# Tuning a minibinder against a DUF3168 protein

How can one small protein suit a surface that is both oily and charged? This site on a DUF3168 domain-containing protein from Paraburkholderia sets nonpolar helical side chains beside an aspartate-rich loop. Burying the former is generally favorable, whereas stripping water from an aspartate carries a cost.

Target sequence: MANSINAIVRVALDPLVDDRVFPGAAPPNTPTPYIAYQRVGGADSDTLDGISTTRNARMQVAVWSTSCEASTVLMDQAMAALCGDAIKGKPIGEPVDAYEEATKLYGSRLDISIWYST

Starting binder: MSAFDRQILAILDGTEEFFPEQLARYGRLLERSPGNPEIRRQYAELQRRYARFLAKKAATFEAIAAQ

Computed backbone of the complex, before any changes:
Amino acid sequence: MANSINAIVRVALDPLVDDRVFPGAAPPNTPTPYIAYQRVGGADSDTLDGISTTRNARMQVAVWSTSCEASTVLMDQAMAALCGDAIKGKPIGEPVDAYEEATKLYGSRLDISIWYST
Amino acid sequence: MSAFDRQILAILDGTEEFFPEQLARYGRLLERSPGNPEIRRQYAELQRRYARFLAKKAATFEAIAAQ
Repeated sequence: MANSINAIVRVALDPLVDDRVFPGAAPPNTPTPYIAYQRVGGADSDTLDGISTTRNARMQVAVWSTSCEASTVLMDQAMAALCGDAIKGKPIGEPVDAYEEATKLYGSRLDISIWYST
Repeated sequence: MSAFDRQILAILDGTEEFFPEQLARYGRLLERSPGNPEIRRQYAELQRRYARFLAKKAATFEAIAAQ
């Protein structure tokens, strides 16, 4: 079942970054732009009858590029892909800027709430 | 066809417009700088990425239809 949410996120984001979408962290020396995602939580199902067929994932999405402007544009594109009609993800707050010293890359992070069927 | 399969196809349909929009943007950049080799290279790469995306979409559709 974890594969269904991961597949949804990858299919939506792959076009933006030439398939450079990675669970958790990108490999060392990955060309920019790239996107990392990580499940960081999710709301419980309200059913009392056992495992729900609809589940929630709080997905942390981090986009990385060579400039702050490029990472902002990429995050806007990622939000359009994940929050549109096909997935209907809900952003949790606003994107947060990041800078990673080790790679000298500019990032943007946002958590998105996604409901999906198992 | 499962609800999951329908969602995957809907995602592919919705994200396809990314490529024509970006190709149009790079086409206008080339009009302003026709000899710029970096813009030419990026435009050609985007065309190859679009072709790969269309092939993946077709393969995904075929895989779902074969079930």

All structures and outcomes here come from a prediction model, with no binding measured.

The 67-residue binder lays its first helix (including positions 4 to 22) across the nonpolar surface, while its second (including 38 to 56) faces the loop. Mutations are always in the binder. Each mutant is compared with the parent sequence, the best design so far.

## Phe19 to Tyr, Arg49 to Gln

Phe19 rests on target Pro15, while Arg49 hydrogen-bonds to that proline's backbone and lies against target Asp18. What follows from adding a hydroxyl and removing a charge?

Prediction: The pair strongly destabilizes the modelled complex. Tyr19 keeps the proline contact and Gln49 still touches Asp18, but the hydrogen bond disappears. A neutral amide may suit this acidic loop less well than arginine.

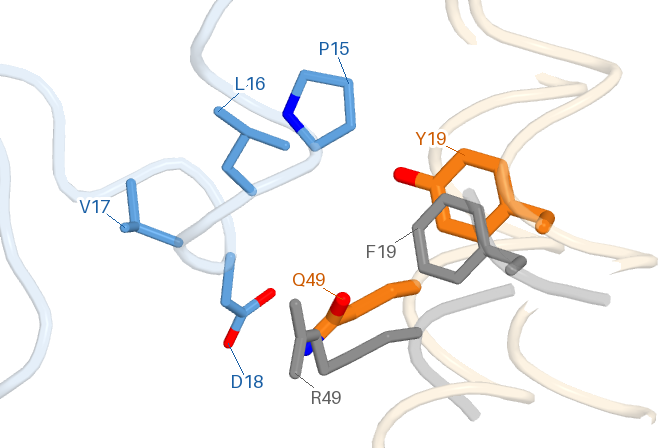
Arg49 to Gln and Phe19 to Tyr near target Pro15 and Asp18, with old side chains gray, new ones orange and target residues blue. These views use one predicted model apiece and draw its polar contacts as dashes; only those that persist from model to model count as bonds in the text.

## Gln22 to Asp, Arg52 to Ser

Gln22 only grazes target Gln77, and Arg52 forms a salt bridge with target Asp18. Can shorter side chains serve?

Prediction: This mutant is far inferior by the score. Neither replacement keeps a steady contact, although binder Arg48 takes up Asp18. Making the binder less positive beside an acidic loop could be the cost.

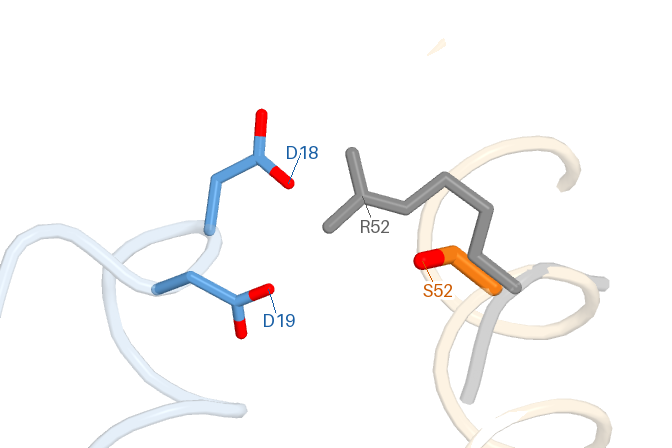
Arg52 to Ser beside target Asp18 and Asp19.

## Arg6 to Glu, Glu21 to Arg, Gln22 to Met

Arg6 and Glu21 have no lasting target partner, and Gln22 just brushes target Gln77. How much do these peripheral positions matter?

Prediction: Together the mutations greatly destabilize the computed complex. None of the new residues engages the target consistently, so the contacts leave the loss unexplained.

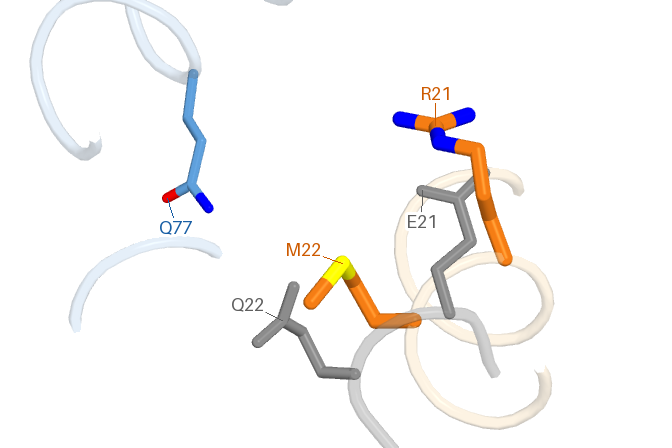
Gln22 to Met and Glu21 to Arg, with target Gln77.

## Gln7 to Val, Phe18 to Tyr, Lys56 to Arg

Gln7 hydrogen-bonds to the backbone of target Ala86, Phe18 covers target Pro15 and Leu16, and Lys56 pairs with target Asp14 and Asp19. Are these roles preserved?

Prediction: By the score, the mutant is much inferior. Val7 meets target Ile8 but has no side-chain donor for the hydrogen bond. Tyr18 retains only Leu16, and Arg56 only Asp19. Any of these changes might contribute.

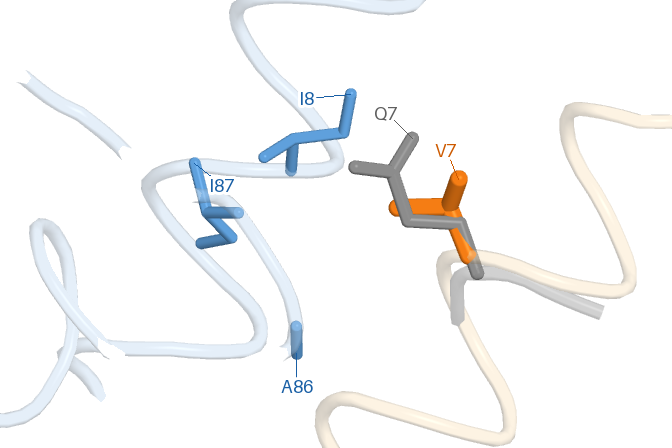
Gln7 to Val among target Ile8, Ala86 and Ile87.

## Phe4 to Leu, Arg49 to Glu

Phe4 sits against target Ser4 and Ile8, and Arg49 against target Pro15 and Asp18. What do a smaller hydrophobe and a reversed charge do?

Prediction: They are expected to destabilize the complex severely, and the binder cannot be placed reliably. Repulsion between Glu49 and Asp18 is a plausible cause.

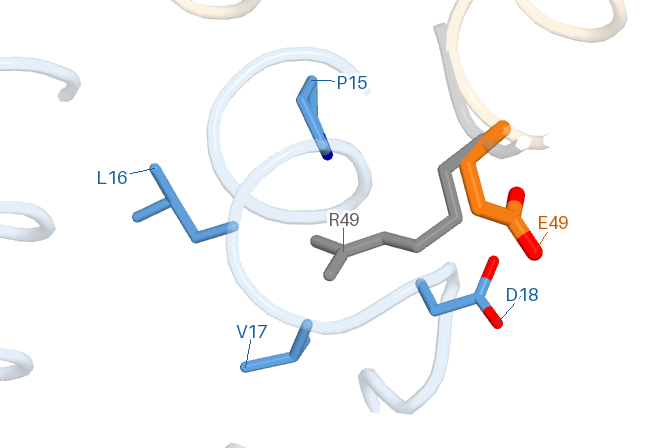
Arg49 to Glu, overlaid on the parent's pose near target Pro15 and Asp18.

## Gln7 to Met, Arg49 to Leu, Lys56 to Ala

Gln7 and Arg49 hydrogen-bond to the target backbone, while Lys56 pairs with target Asp14 and Asp19. Can nonpolar residues stand in?

Prediction: The result is far inferior by the score, with no dependable binding pose. None of these side chains offers a hydrogen bond or charge, which probably leaves polar target groups unsatisfied.

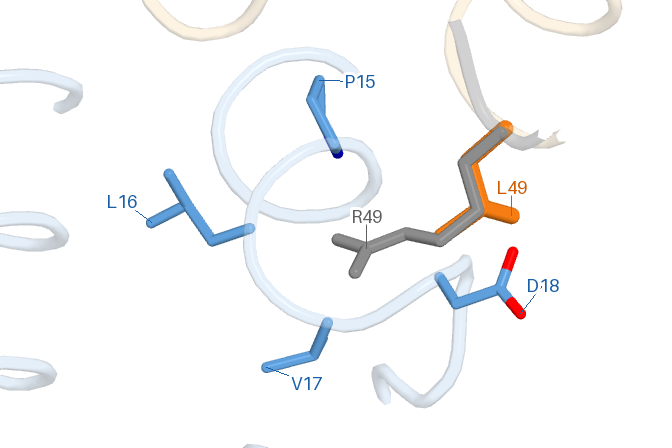
Arg49 to Leu, superimposed on the parent's pose beside target Pro15 and Asp18.

## Phe18 to Leu, Gln22 to Met

Phe18 lies on target Pro15 and Leu16, with Gln22 at the fringe of target Gln77. How do aliphatic side chains fare here?

Prediction: This pair is predicted to stabilize the complex, and the mutant becomes the parent sequence. Leu18 settles on target Ala80 and Ala81, and Met22 reaches Leu16 and Gln77. Binder Arg25 gains target Val73 and Asp76, although Arg49 loses its backbone hydrogen bond and Lys56 releases Asp14. Methionine made no steady contact when position 18 was phenylalanine, so leucine may let this helix fit differently.

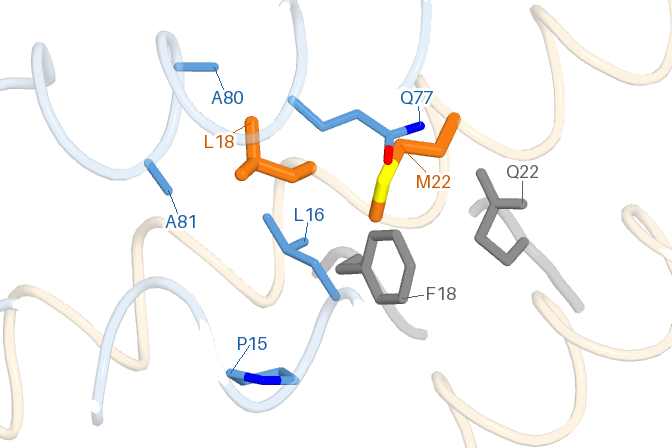
Phe18 to Leu and Gln22 to Met, with target Pro15, Leu16, Gln77, Ala80 and Ala81.

## Leu12 to Val, Leu18 to Glu

Leu12 touches target Val11, and Leu18 covers target Ala80 and Ala81. Is there a place for valine and a carboxylate?

Prediction: The mutations sharply destabilize the modelled complex, leaving its arrangement uncertain. Alanine methyl groups cannot compensate a buried charge, and valine is shorter and less suited to helices than leucine. Either could hurt.

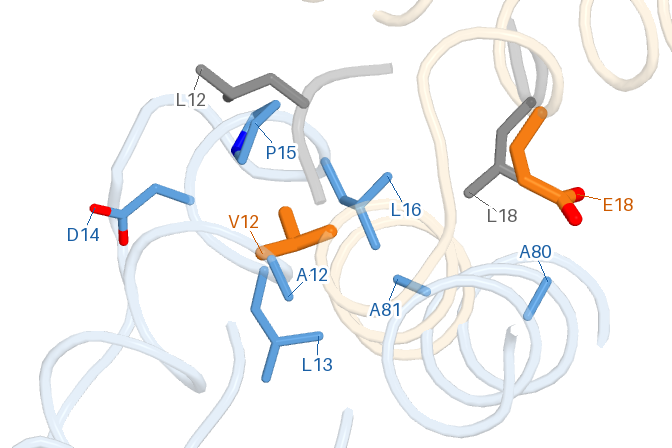
Leu18 to Glu and Leu12 to Val, overlaid on the parent's pose near target Ala12, Pro15, Ala80 and Ala81.

## Met22 to His, Arg49 to Lys

Met22 contacts target Leu16 and Gln77. Arg49 now touches target Pro33 and forms a salt bridge with Asp18, close to the like-charged Arg20. Is one cation as good as another?

Prediction: This mutant proves much inferior by the score. His22 keeps only Gln77, and Lys49 turns to Leu16 and its backbone. Binder Gln7 also loses its hydrogen bond, and Arg52 its bridge to target Asp19. Arginine's broad guanidinium group may suit the loop better, though histidine could share the blame.

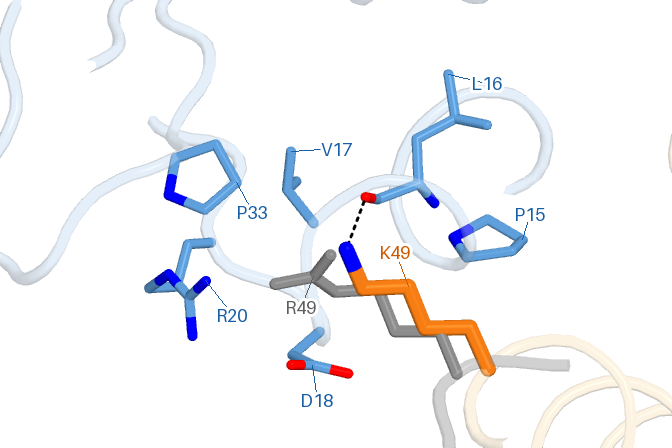
Arg49 to Lys, with target Leu16, Asp18, Arg20 and Pro33.

## Glu38 to Arg, Arg40 to Gln, Phe53 to His

Glu38 hydrogen-bonds to target Thr66, Arg40 has no regular partner, and Phe53 leans on target Pro15. How does the second helix respond?

Prediction: The mutant is superior by the score, and all three mutations enter the parent sequence. His53 stays on Pro15, while Arg38 and Gln40 make no steady contact. Binder Thr15 gains a hydrogen bond to the backbone of target Ala12 and Lys56 regains Asp14, but Met22 loses Leu16 and Arg25 its partners. Added positive charge and a more polar ring may suit the acidic surroundings, though no mutation is tested alone.

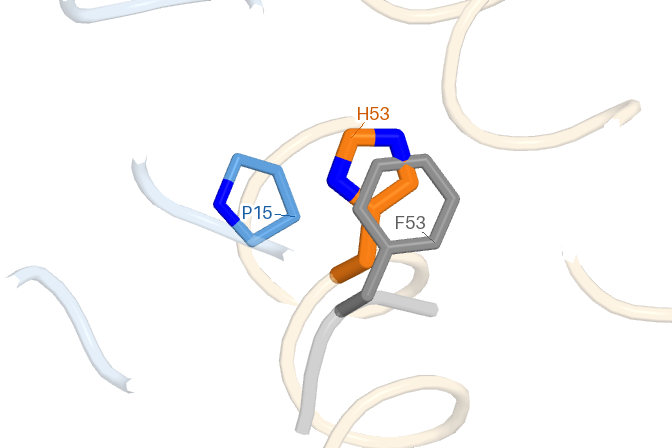
Phe53 to His against target Pro15.

## Ile11 to Trp, Met22 to His

Binder Ile11 nestles among target Ile8, Val11, Ala12, Ala86 and Ile87, while Met22 touches target Gln77. What happens when both become rings?

Prediction: A large destabilization of the complex is predicted, and no convincing pose emerges. Tryptophan is probably too bulky for the space isoleucine fills.

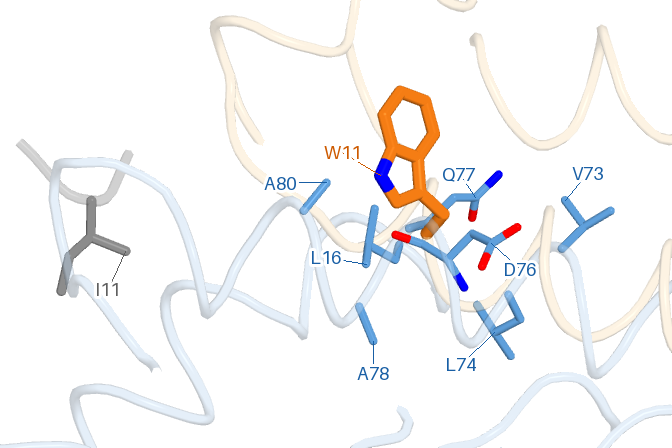
Ile11 to Trp, superimposed on the parent's pose, with target Leu16, Val73, Gln77 and Ala80.

## Phe4 to Ala, Leu18 to Pro, Met22 to Gln

Phe4 now touches target Asn3, Leu18 the target's Ala80 and Ala81, and Met22 its Gln77. How does the first helix take these substitutions?

Prediction: The mutant is greatly inferior by the score, its placement unresolved. Proline lacks the backbone NH that a helix uses for hydrogen bonding and may distort it, while the other mutations remove nonpolar surface.

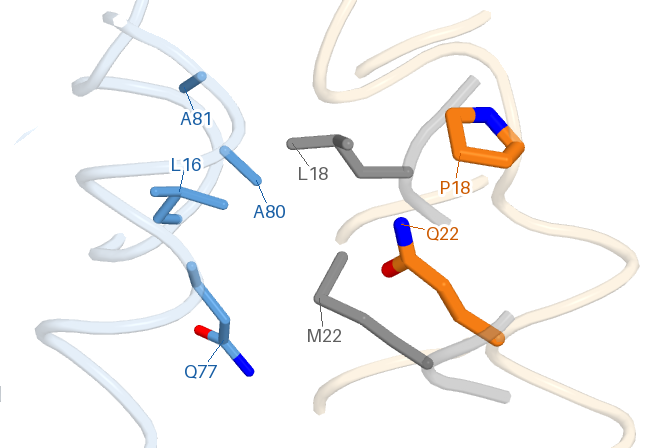
Leu18 to Pro and Met22 to Gln, overlaid on the parent's pose near target Leu16, Gln77, Ala80 and Ala81.

## Phe4 to Met, Leu12 to Trp, Arg48 to Lys

Phe4 meets target Asn3, Leu12 meets target Val11, and Arg48 pairs with target Asp18. Is it enough to keep each residue's chemical class?

Prediction: These mutations strongly destabilize the computed complex, and the docking is unreliable. Shape may matter as much as class, with tryptophan perhaps crowding Val11.

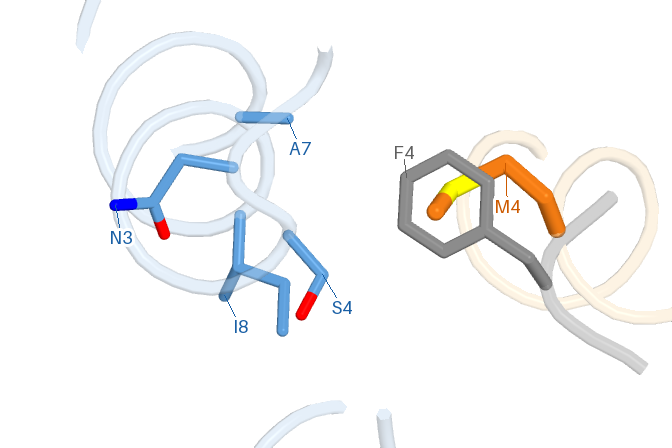
Phe4 to Met beside target Asn3, Ser4, Ala7 and Ile8.

## Ile8 to Gly, Phe19 to His, Lys56 to Ala

Binder Ile8 rests on target Val11, Phe19 on target Pro15, and Lys56 bridges target Asp14 and Asp19. What does trimming them do?

Prediction: By the score this mutant is far inferior, and the model finds no trustworthy pose. Glycine likely removes packing and loosens the helix, while alanine cannot form salt bridges.

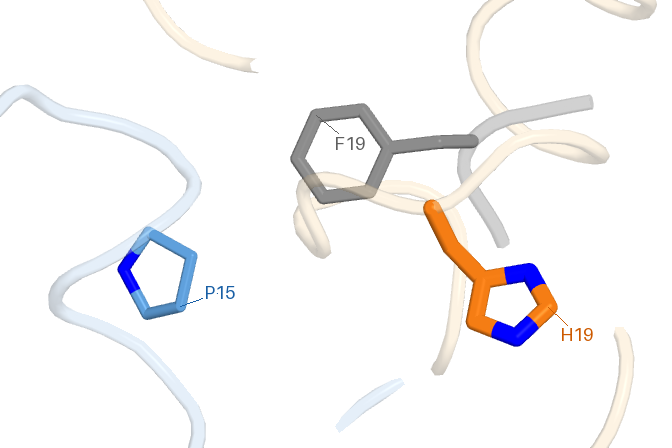
Phe19 to His, superimposed on the parent's pose at target Pro15.

## Phe4 to Arg, Ile11 to Leu, Arg48 to Gln

Phe4 contacts target Asn3, Ile11 fills the nonpolar patch around target Val11, and Arg48 pairs with target Asp18. Can the interface accommodate an isomer and a relocated charge?

Prediction: The combination is predicted to destabilize the complex heavily, with no assured binding mode. Glutamine cannot keep the salt bridge, arginine may dislike the nonpolar neighborhood, and leucine branches differently. Their separate effects are unknown.

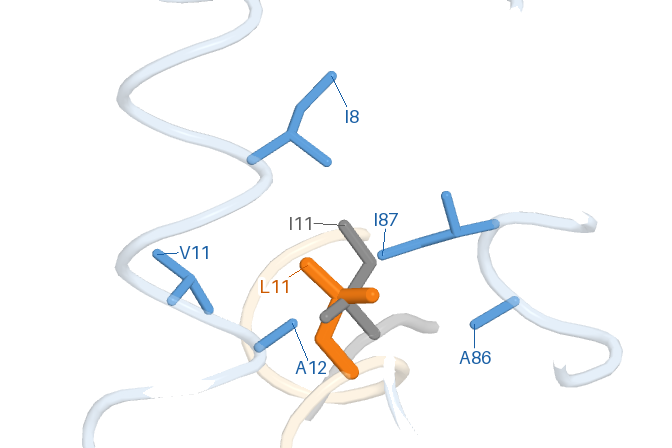
Ile11 to Leu among target Ile8, Val11, Ala12, Ala86 and Ile87.

## Thr15 to Ala, Leu18 to Met

Thr15 touches target Pro15 and hydrogen-bonds to the backbone of target Ala12, while Leu18 covers target Ala80 and Ala81. How do two helix-friendly residues compare?

Prediction: They are much inferior by the score. Ala15 keeps only the proline, and Met18 shifts to target Pro15 and Leu16, where phenylalanine once lay. Met22 loses Gln77, and Arg48 and Arg49 lose their Asp18 salt bridges. Leucine's branched shape may be what holds position 18 against the alanines.

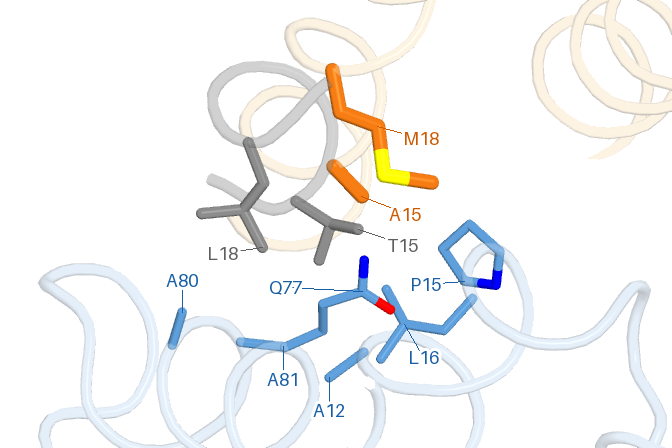
Leu18 to Met and Thr15 to Ala, with target Ala12, Pro15, Leu16, Ala80 and Ala81.

## Phe19 to Trp, Lys56 to Arg

Phe19 lies on target Pro15, and Lys56 pairs with target Asp14 and Asp19. What do larger relatives bring?

Prediction: The modelled complex is greatly destabilized. Trp19 stays on Pro15, but binder Thr15 and His53 both leave it, and Arg56 keeps only Asp19. The larger ring may displace its neighbors.

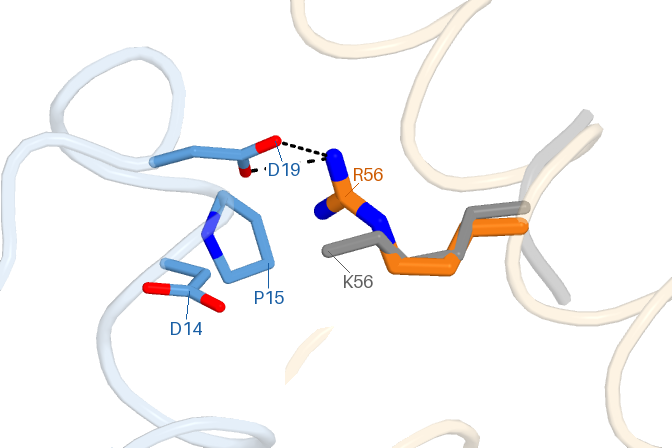
Lys56 to Arg near target Asp14, Pro15 and Asp19.

## Pro20 to Gln, Ile39 to Leu, Gln42 to His

None of these binder residues touches the target consistently. Does changing them make a difference?

Prediction: The mutant is superior by the score and becomes the parent sequence. The replacements also lack steady contacts, and Thr15 loses its hydrogen bond, so the interface does not explain the gain. Glutamine and leucine favor helices more than proline and isoleucine, which might steady the binder's fold.

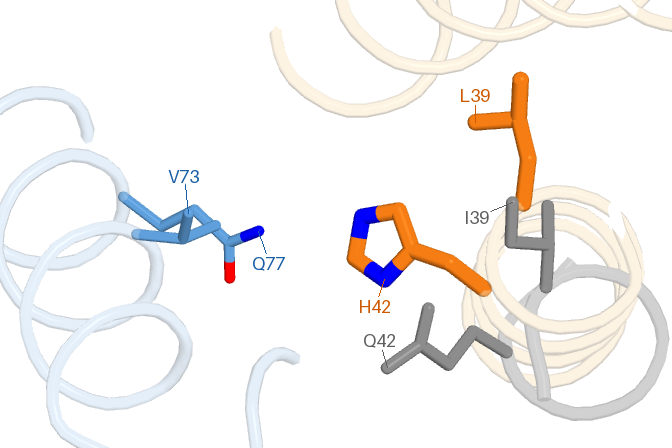
Gln42 to His and Ile39 to Leu, with target Val73 and Gln77.

## What the target asks of a binder

The best design carries Leu18, Gln20, Met22, Arg38, Leu39, Gln40, His42 and His53. It is far superior to the start by the score, and its interface is predicted with confidence.

Final binder: MSAFDRQILAILDGTEELFQEMLARYGRLLERSPGNPRLQRHYAELQRRYARHLAKKAATFEAIAAQ

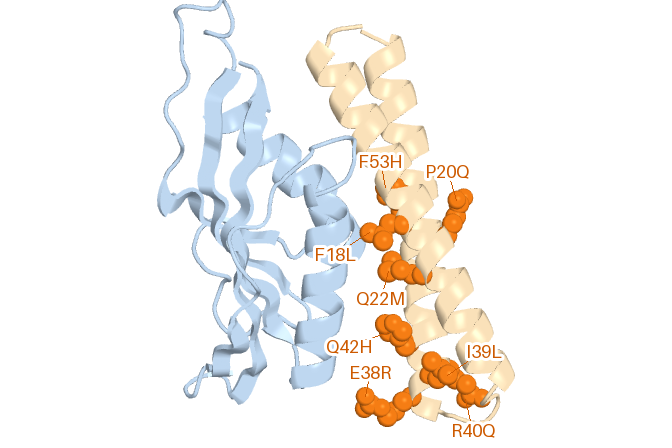
The final complex, with the target pale blue, the binder pale orange and side chains that differ from the start as orange spheres.

Since mutations come in groups, lessons about single positions remain inferences. On the first helix, the predictions favor well-fitted nonpolar side chains: Phe4 by target Ser4, Ala7 and Ile8, binder Ile8 and Leu12 on target Val11, and Ile11 in the patch that includes target Ala12, Ala86 and Ile87. Leu18 suits target Ala80, with Met22 alongside on target Gln77. Binder Thr15, Phe19 and His53 surround target Pro15, and Gln7 supplies a hydrogen bond to the backbone of target Ala86.

On the second helix, they favor positive charge, with Arg48 and Arg49 at target Asp18, and Arg52 and Lys56 at target Asp19. They disfavor neutral or acidic replacements at these positions, tryptophan at 11, 12 or 19, and charge, glycine or proline in the first helix's packing face. Even swaps between lysine and arginine appear only in mutants predicted to fare worse.